The binding site on this bacterial N-acetyltransferase posed a problem of mixed chemistry. Its loops, strands and helices placed glutamates close to lysines, with asparagines and hydrophobic side chains among them, so a charge suited to one neighbour could be repelled by the next.

Target sequence: MLDIILLEGNEVKLEPIQKKHKEALIEVVQDGKLWELFVTLVPKVEDIDKFIDDAILAQQNGDGLTFVTINKNNNKIVGSTRFMKANLSYKKIEIGYTFIAKTYQKTKINTEAKLLMLTYAFEKLHLVRVELLTDFLNQNSQKAITRLGAKKEGILRNHMIMPNGRVRDSVIFSIIDNEWIGVKENLEYKLLEQKR

Starting antibody Fv: VH: QVQLVQSGAEVKKPGASVKVSCKVSGYTDTDREIHWVRQAPGKGLEWMGGFLLNYDQAIYAQKFQGRVTMTEDTSTDTAYMELSSLRSEDTAVYYCATREDNDSNRNYLYPWGRGTLVTVSS VL: QSALTQPPSASGSPGQSVTISCTGTSSDFGSIVYMSWYQQHPGKAPKLMIYENTKRPSGVPDRFSGSKSGNTASLTVSGLQAEDEADYYCSSLAFVLQEFVFGTGTKVTVL

This is the structural model for those sequences.
Amino acid sequence: MLDIILLEGNEVKLEPIQKKHKEALIEVVQDGKLWELFVTLVPKVEDIDKFIDDAILAQQNGDGLTFVTINKNNNKIVGSTRFMKANLSYKKIEIGYTFIAKTYQKTKINTEAKLLMLTYAFEKLHLVRVELLTDFLNQNSQKAITRLGAKKEGILRNHMIMPNGRVRDSVIFSIIDNEWIGVKENLEYKLLEQKR
Amino acid sequence: QVQLVQSGAEVKKPGASVKVSCKVSGYTDTDREIHWVRQAPGKGLEWMGGFLLNYDQAIYAQKFQGRVTMTEDTSTDTAYMELSSLRSEDTAVYYCATREDNDSNRNYLYPWGRGTLVTVSS
Amino acid sequence: QSALTQPPSASGSPGQSVTISCTGTSSDFGSIVYMSWYQQHPGKAPKLMIYENTKRPSGVPDRFSGSKSGNTASLTVSGLQAEDEADYYCSSLAFVLQEFVFGTGTKVTVL
């Protein structure tokens, strides 16, 4: 079972989701109308209560740990990300269900959030495997995961049903423990180059 | 403006406990963190831990795990640090400090209390 | 056994410059991690001099400057004055877990 903890870096704090985050998360998804991309799982404004309730229930059941992503420069919630499918016997976890307000999508916020979660997984939990999944039709996300240094392992056919009823194939990627040093250096390099 | 007012100097015997207070004024938000840093005579600054009010939770430096308790009483806006099983090497000035109070969480501590001298002697 | 190591002392004459190093010994304090610097006079609480590697709080003179390259941060005091005689500490928040760490400290003497 994952401990419920805060993760903190220079510019970003990852805070476990709470009901009080509702209004801030509404602002996040409206910044760029993030739910409008058919290849994403971003909740609509009217679904934010259910999103939070499901995330808290998953935490209580040991099925996941959902964070809100906080920009430390203004203490505003700018996104969300999640650990899911933890298997401590096999020392593996999935990172997913990530969204960032459009204003912050090309900033060091998302890069540092990934660095925080991966550093916790590999260096604090001593996991051997982190999984990342994305929609087969989401070519931009697939390219981003590949550039991170993750390796494509295959396609999970008919993996899930999207909110609009479309049956989704998912591409599964992984990062393993002996690759982590290289992935970490790449993320740190990106943070040093980014401004904002 | 945030001000931190600490309790007065204390003299304790080995094996006793000490509880230092830090009264907070001038905060306008509930997202405050009060951290505790000690300094033995002629020595450097040593972070002991902090209390995260938003989570009603303390975080402790590994060295002090099991000997220290950090709390906050929101009815009086007073933070407390209690150190048990005192030894002579616990003689130090104990500071409380916080992050900036203008809705940002920074990677530094400001402002600081004036410190509380705790002397442990037999 | 601090994760942030400083030289124990440094000295200079009035008007000269002194540079103090601070080196992280753990991956938790690598190139991306912000460093702060504190000045402490005897009997006083520490005073923040530098944050985010290079920035000065209001009221700190511009003769105090900070830098960081890789795991090593530096504080430079130019135009050294008698009141600059103090102890100086680097400090950082460890990456991932919320732990503040202070450097071993440097005593600056003005000759």

All structures and outcomes were computed rather than measured, with each effect judged by comparing predicted interfaces. Residues were numbered sequentially along each chain.

## Trial 1

The starting design received heavy-chain D101E/N105R in CDR-H3. Asp101 had no steady contact, while Asn105 hydrogen-bonded to target Asn75. The variant scored above the start and became the running best.

Arg105 packed on target Lys72, formed a backbone-to-backbone hydrogen bond with it and bonded to Asn75 through its backbone, despite lying near Lys13. Heavy-chain Glu33 gained a salt bridge to that Lys13, and heavy-chain Asp103 a backbone bond to Asn75. Glu101 made no steady contact. Closer pairing of the loops probably helped, although neither substitution was tested alone.

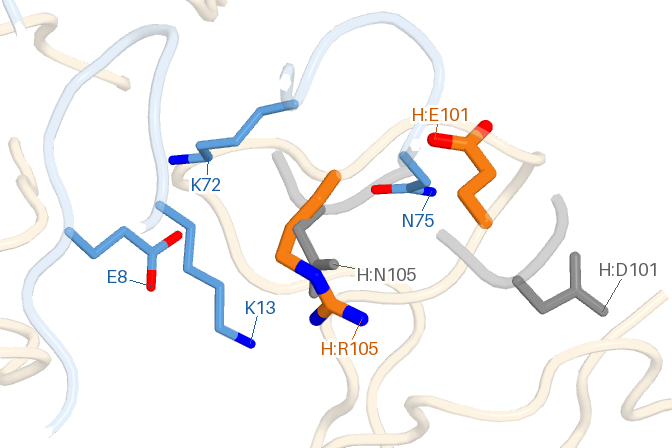
Heavy-chain D101E/N105R near target Glu8, Lys13, Lys72 and Asn75, with old side chains gray, new ones orange and target residues blue. Throughout, dashed lines are the polar contacts of just the one model drawn; a bond that most other predictions lack is treated as absent in the text.

## Trial 2

Heavy-chain D103T was combined with light-chain D28Q/A94R/L97Y. Asp103 had bonded to target Asn75, and Asp28 had formed a salt bridge with target Lys124 near Glu123. Ala94 grazed target Glu8, and Leu97 rested against target Tyr120 and Lys124. Predicted binding was about the same, and the running best stood.

The pose shifted, and of the new residues only Tyr97 held steady contacts, with the same partners as leucine. Heavy-chain Asp31 replaced Glu33 in pairing with target Lys13, suggesting that gains and losses balanced.

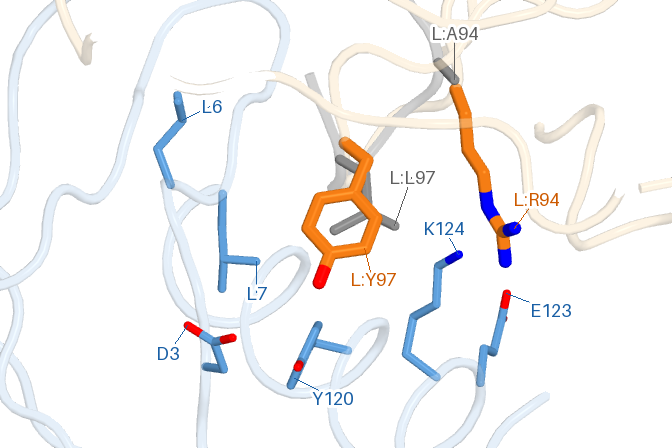
Light-chain A94R/L97Y with target Leu6, Leu7, Tyr120, Glu123 and Lys124.

## Trial 3

Heavy-chain L52V accompanied light-chain Q98P. Leu52 in CDR-H2 had only brushed target Leu6, whereas Gln98 in CDR-L3 lay against target Leu6 and Glu8 and hydrogen-bonded to the latter. Predicted binding was stronger, and both substitutions were kept.

Pro98 packed against Glu8, Val52 had no lasting contact, and the CDR-H3 backbone bonds to target Asn75 disappeared. The contacts did not explain the gain, though proline may have stiffened its loop favorably.

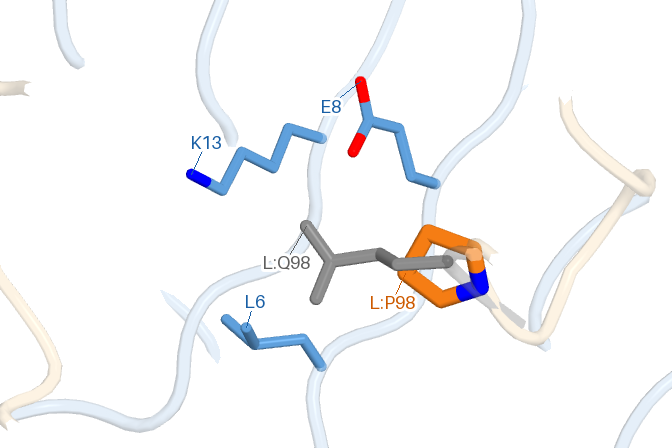
Light-chain Q98P beside target Leu6, Glu8 and Lys13.

## Trial 4

This trial joined heavy-chain Q57L/S104P to light-chain G30R/V96G. Gln57 and Gly30 had lacked steady contacts, and Ser104 had skimmed target Lys72 and Asn73. Val96 packed against target Leu116, Thr119, Tyr120 and Lys124, its backbone bonded to that of Glu8. The variant scored above the running best and replaced it.

In a shifted pose, Arg30 formed a salt bridge with target Glu188, Pro104 packed on target Asn73 and Asn75, and Leu57 lightly touched target Ile4, Ile5 and Leu6. Gly96 lost valine's packing but kept the backbone bond, while heavy-chain Asn54 gained hydrogen bonds to target Gln18. The new contacts plausibly outweighed the losses, but no single substitution could be credited.

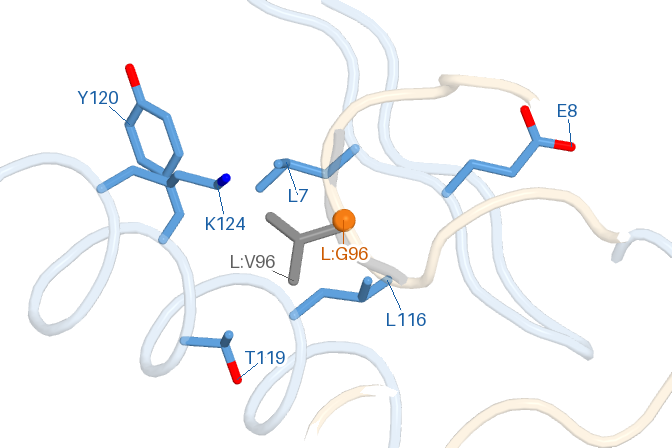
Light-chain V96G with target Glu8, Leu116, Thr119, Tyr120 and Lys124.

## Trial 5

Heavy-chain D31H was paired with light-chain Y34N. Asp31 had sat near the like-charged target Glu15, while Tyr34 in CDR-L1 lay against target Asn10 and hydrogen-bonded to Glu11. Predicted binding weakened, and the pair was dropped.

His31 had no steady partner, Asn34 scarcely reached Asn10, and light-chain Ser31 and Val33 lost their backbone bonds to it. Removing the aromatic ring probably loosened CDR-L1, outweighing any relief of repulsion.

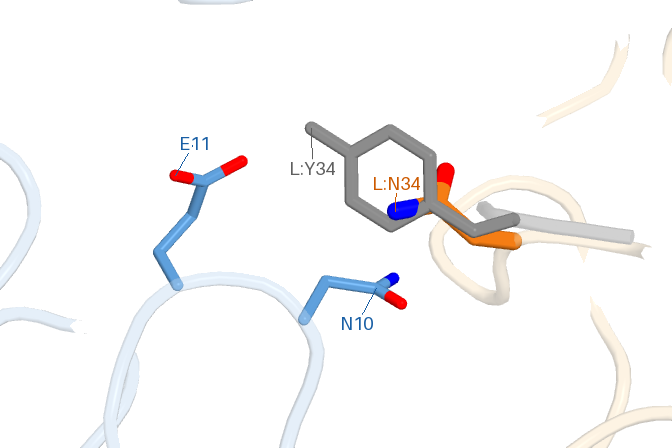
Light-chain Y34N beside target Asn10 and Glu11.

## Trial 6

Heavy-chain P104I came with light-chain Y34I/A94D/P98H. Pro104 had contacted target Asn73 and Asn75, Tyr34 target Asn10 and Glu11, and Pro98 target Leu6. Ala94 lay just within reach of target Glu8. The variant scored far below the running best and was discarded.

Its pose was too uncertain to assign contacts. Losing the prolines and tyrosine, or placing a carboxylate near Glu8, could have contributed.

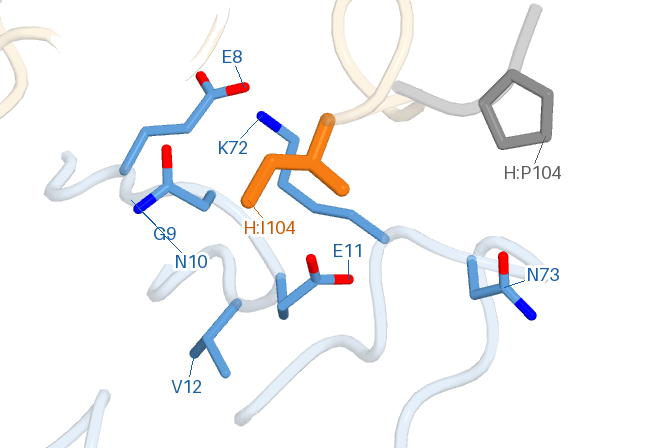
Heavy-chain P104I, laid onto the earlier design's pose, near target Asn10, Glu11, Lys72 and Asn73.

## Trial 7

Light-chain R30L/V33N altered CDR-L1, where Arg30 had paired with target Glu188 and Val33 had held target Asn10 through packing and a backbone hydrogen bond. With predicted binding weaker, neither substitution was retained.

Leu30 and Asn33 packed against the same partners, but the salt bridge and backbone bond vanished, as did the bond from light-chain Ser31 to Glu188. Packing alone seemed insufficient on this polar patch.

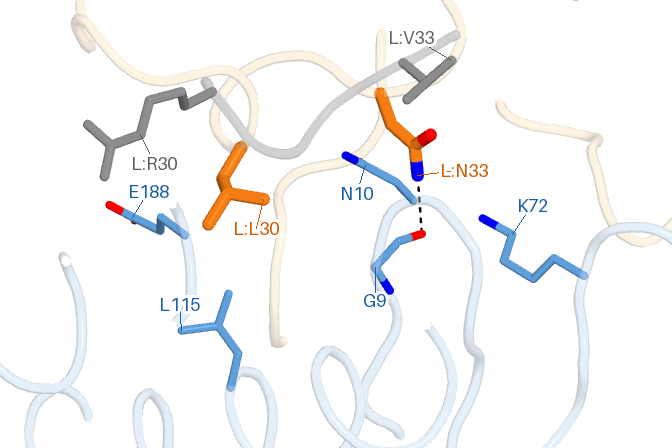
Light-chain R30L/V33N near target Asn10 and Glu188, with the old binder laid onto the new pose.

## Trial 8

Heavy-chain T30E and light-chain A94Q replaced a threonine with no steady contact and an alanine that grazed target Glu8. The variant scored about level with the running best, which stayed in place.

Glu30 formed a salt bridge with target Lys20, and Gln94 still only grazed Glu8. The ion pair may have barely repaid the cost of displacing water.

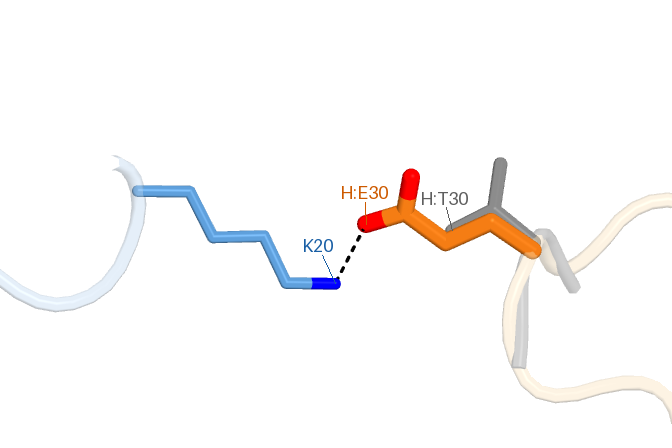
Heavy-chain T30E beside target Lys20.

## Trial 9

Heavy-chain P104G/N107K was combined with light-chain F95I/G96D. Pro104 had rested on target Asn73 and Asn75, and Asn107 had hydrogen-bonded to target Lys72. Phe95 sat against target Gly9, Glu112, Leu115 and Leu116, while Gly96 bonded to the backbone of target Glu8. Predicted binding was far weaker, and the set was rejected.

No reliable pose emerged. Possible causes included a looser CDR-H3, lost aromatic packing and like charges placed near Lys72 and Glu8.

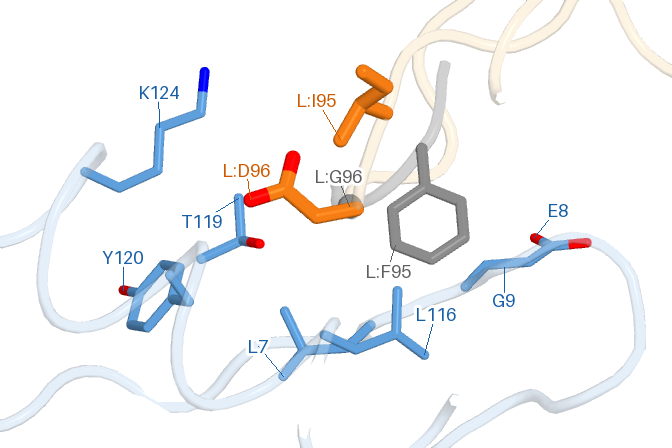
Light-chain F95I/G96D with target Glu8, Gly9, Leu116 and Tyr120.

## Trial 10

Heavy-chain T30Y/L57F introduced aromatic rings where Thr30 had lacked a partner and Leu57 had brushed target Ile4, Ile5 and Leu6. Predicted binding hardly changed, so the running best remained.

Phe57 packed on Leu6, Tyr30 made no steady contact, and light-chain Arg30 gained a salt bridge to target Glu185. These additions may have been too peripheral to matter.

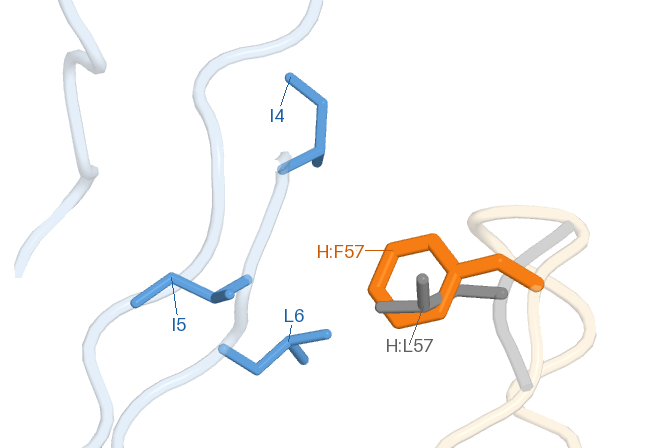
Heavy-chain L57F beside target Ile4, Ile5 and Leu6.

## Trial 11

The substitutions were heavy-chain Y55D/R106Q. Tyr55 in CDR-H2 had covered target Leu6, Glu15, Pro16 and Gln18, hydrogen-bonding to Glu15 and the Pro16 backbone. Arg106 had lain near target Lys13. Scoring far below the running best, the variant was set aside.

Asp55 lost the tyrosine's contacts and put negative charge beside Glu15, while heavy-chain Asn54 lost its bonds to Gln18. Gln106 had no steady contact. The tyrosine's replacement was the likelier cause, although it was not isolated.

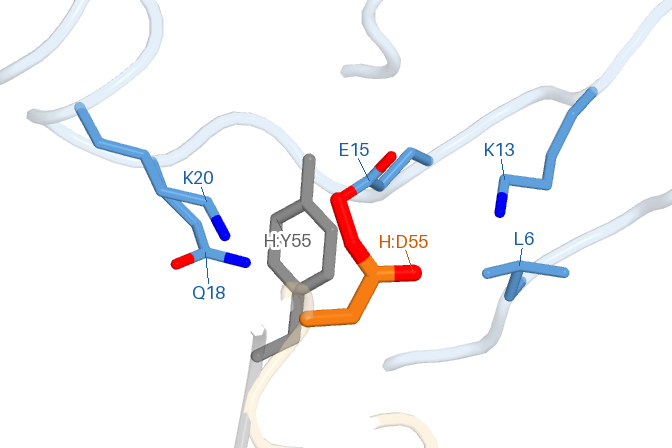
Heavy-chain Y55D near target Leu6, Glu15 and Gln18, with the old binder laid onto the new pose.

## Trial 12

Light-chain R30N/P98F replaced the arginine paired with target Glu188 and the proline resting on target Leu6. The result scored below the running best and was not carried forward.

Asn30 made only slight contact with Glu188, while Phe98 packed against target Leu6 and Glu8. As in trial 7, losing the long cationic side chain may have hurt, though losing proline's rigidity was another possibility.

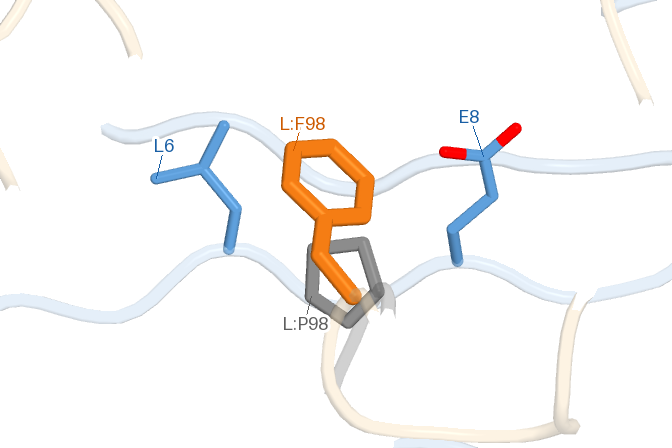
Light-chain P98F beside target Leu6 and Glu8.

## Trial 13

Heavy-chain N54H/N107K exchanged Asn54, which had hydrogen-bonded to target Gln18 and Lys20, and Asn107, which had bonded to target Lys72. Predicted binding was much weaker, leaving the running best unchanged.

His54 kept the backbone bond to Gln18 and leaned on Lys20. Lys107 bonded to target Asn10 and the Gly9 backbone but sat near Lys72, and heavy-chain Arg105 lost its bond to Asn10 and its salt bridge to target Glu11. Crowded positive charge was a plausible cause, consistent with trial 9, although N107K was never tested alone.

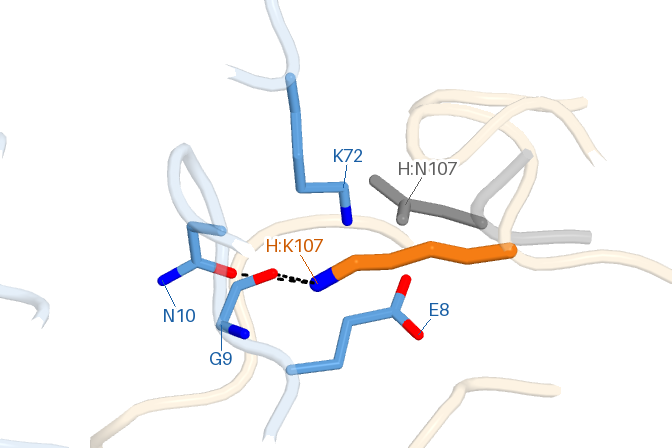
Heavy-chain N107K among target Glu8, Gly9, Asn10 and Lys72.

## Trial 14

Heavy-chain N54A was paired with light-chain F29I. Asn54 had bonded to target Gln18 and Lys20, whereas Phe29 had no steady contact. The variant scored about the same and was not adopted.

Ala54 retained the backbone bond to Gln18, suggesting that the asparagine side chain was dispensable, and Ile29 found no lasting partner. Light-chain Arg30 lost its salt bridge to target Glu188, so that bridge alone probably did not explain trials 7 and 12.

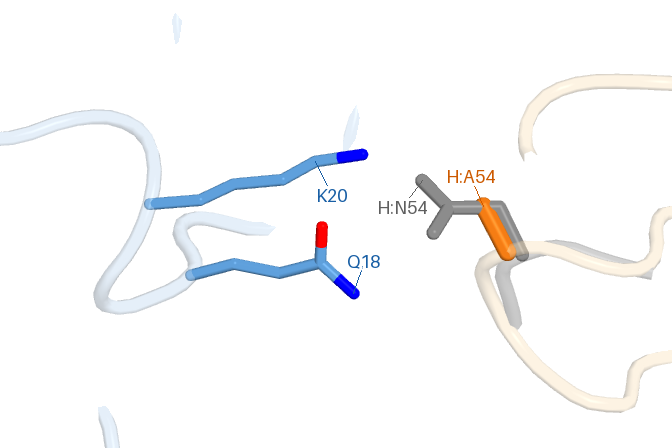
Heavy-chain N54A beside target Gln18 and Lys20.

## Final design and site preferences

The overall best came from trial 4 and carried heavy-chain L52V/Q57L/D101E/S104P/N105R and light-chain G30R/V96G/Q98P. It scored far above the start, with a confidently predicted interface.

Final sequence: VH: QVQLVQSGAEVKKPGASVKVSCKVSGYTDTDREIHWVRQAPGKGLEWMGGFVLNYDLAIYAQKFQGRVTMTEDTSTDTAYMELSSLRSEDTAVYYCATREENDPRRNYLYPWGRGTLVTVSS VL: QSALTQPPSASGSPGQSVTISCTGTSSDFRSIVYMSWYQQHPGKAPKLMIYENTKRPSGVPDRFSGSKSGNTASLTVSGLQAEDEADYYCSSLAFGLPEFVFGTGTKVTVL

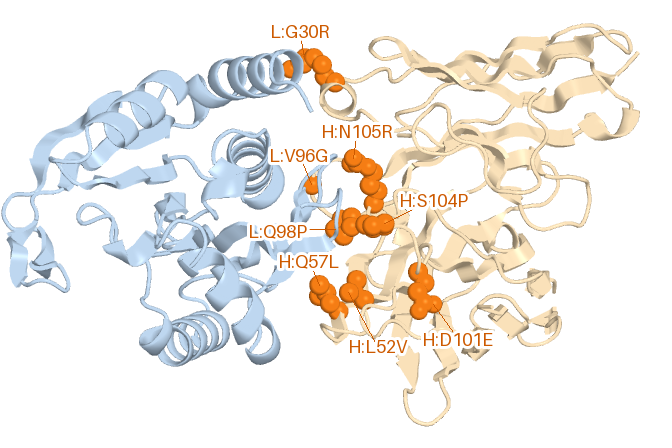
The final complex, with the target pale blue, the binder pale orange and side chains that differ from the start as orange spheres.

Because substitutions came in groups, preferences at single positions remained inferences. The predictions favored aromatic residues at the heart of the interface: heavy-chain Tyr55 against target Leu6 and Glu15, light-chain Tyr34 against target Asn10 and Glu11, and light-chain Phe95 against target Leu115 and Leu116. Around these, they favored arginines at heavy-chain 105 and light-chain 30, near target Glu11 and Glu188 respectively, and neutral heavy-chain Asn107 facing target Lys72. The best design also had prolines at heavy-chain 104 and light-chain 98, and backbone bonds from light-chain Val33 to target Asn10 and from light-chain Gly96 to target Glu8.

Extra contacts at heavy-chain 30 and 57 brought no clear predicted gain. The predictions disfavored removing the central aromatic rings, stripping polar contacts from CDR-L1, and introducing like charges beside target Glu15 or Lys72, or possibly Glu8.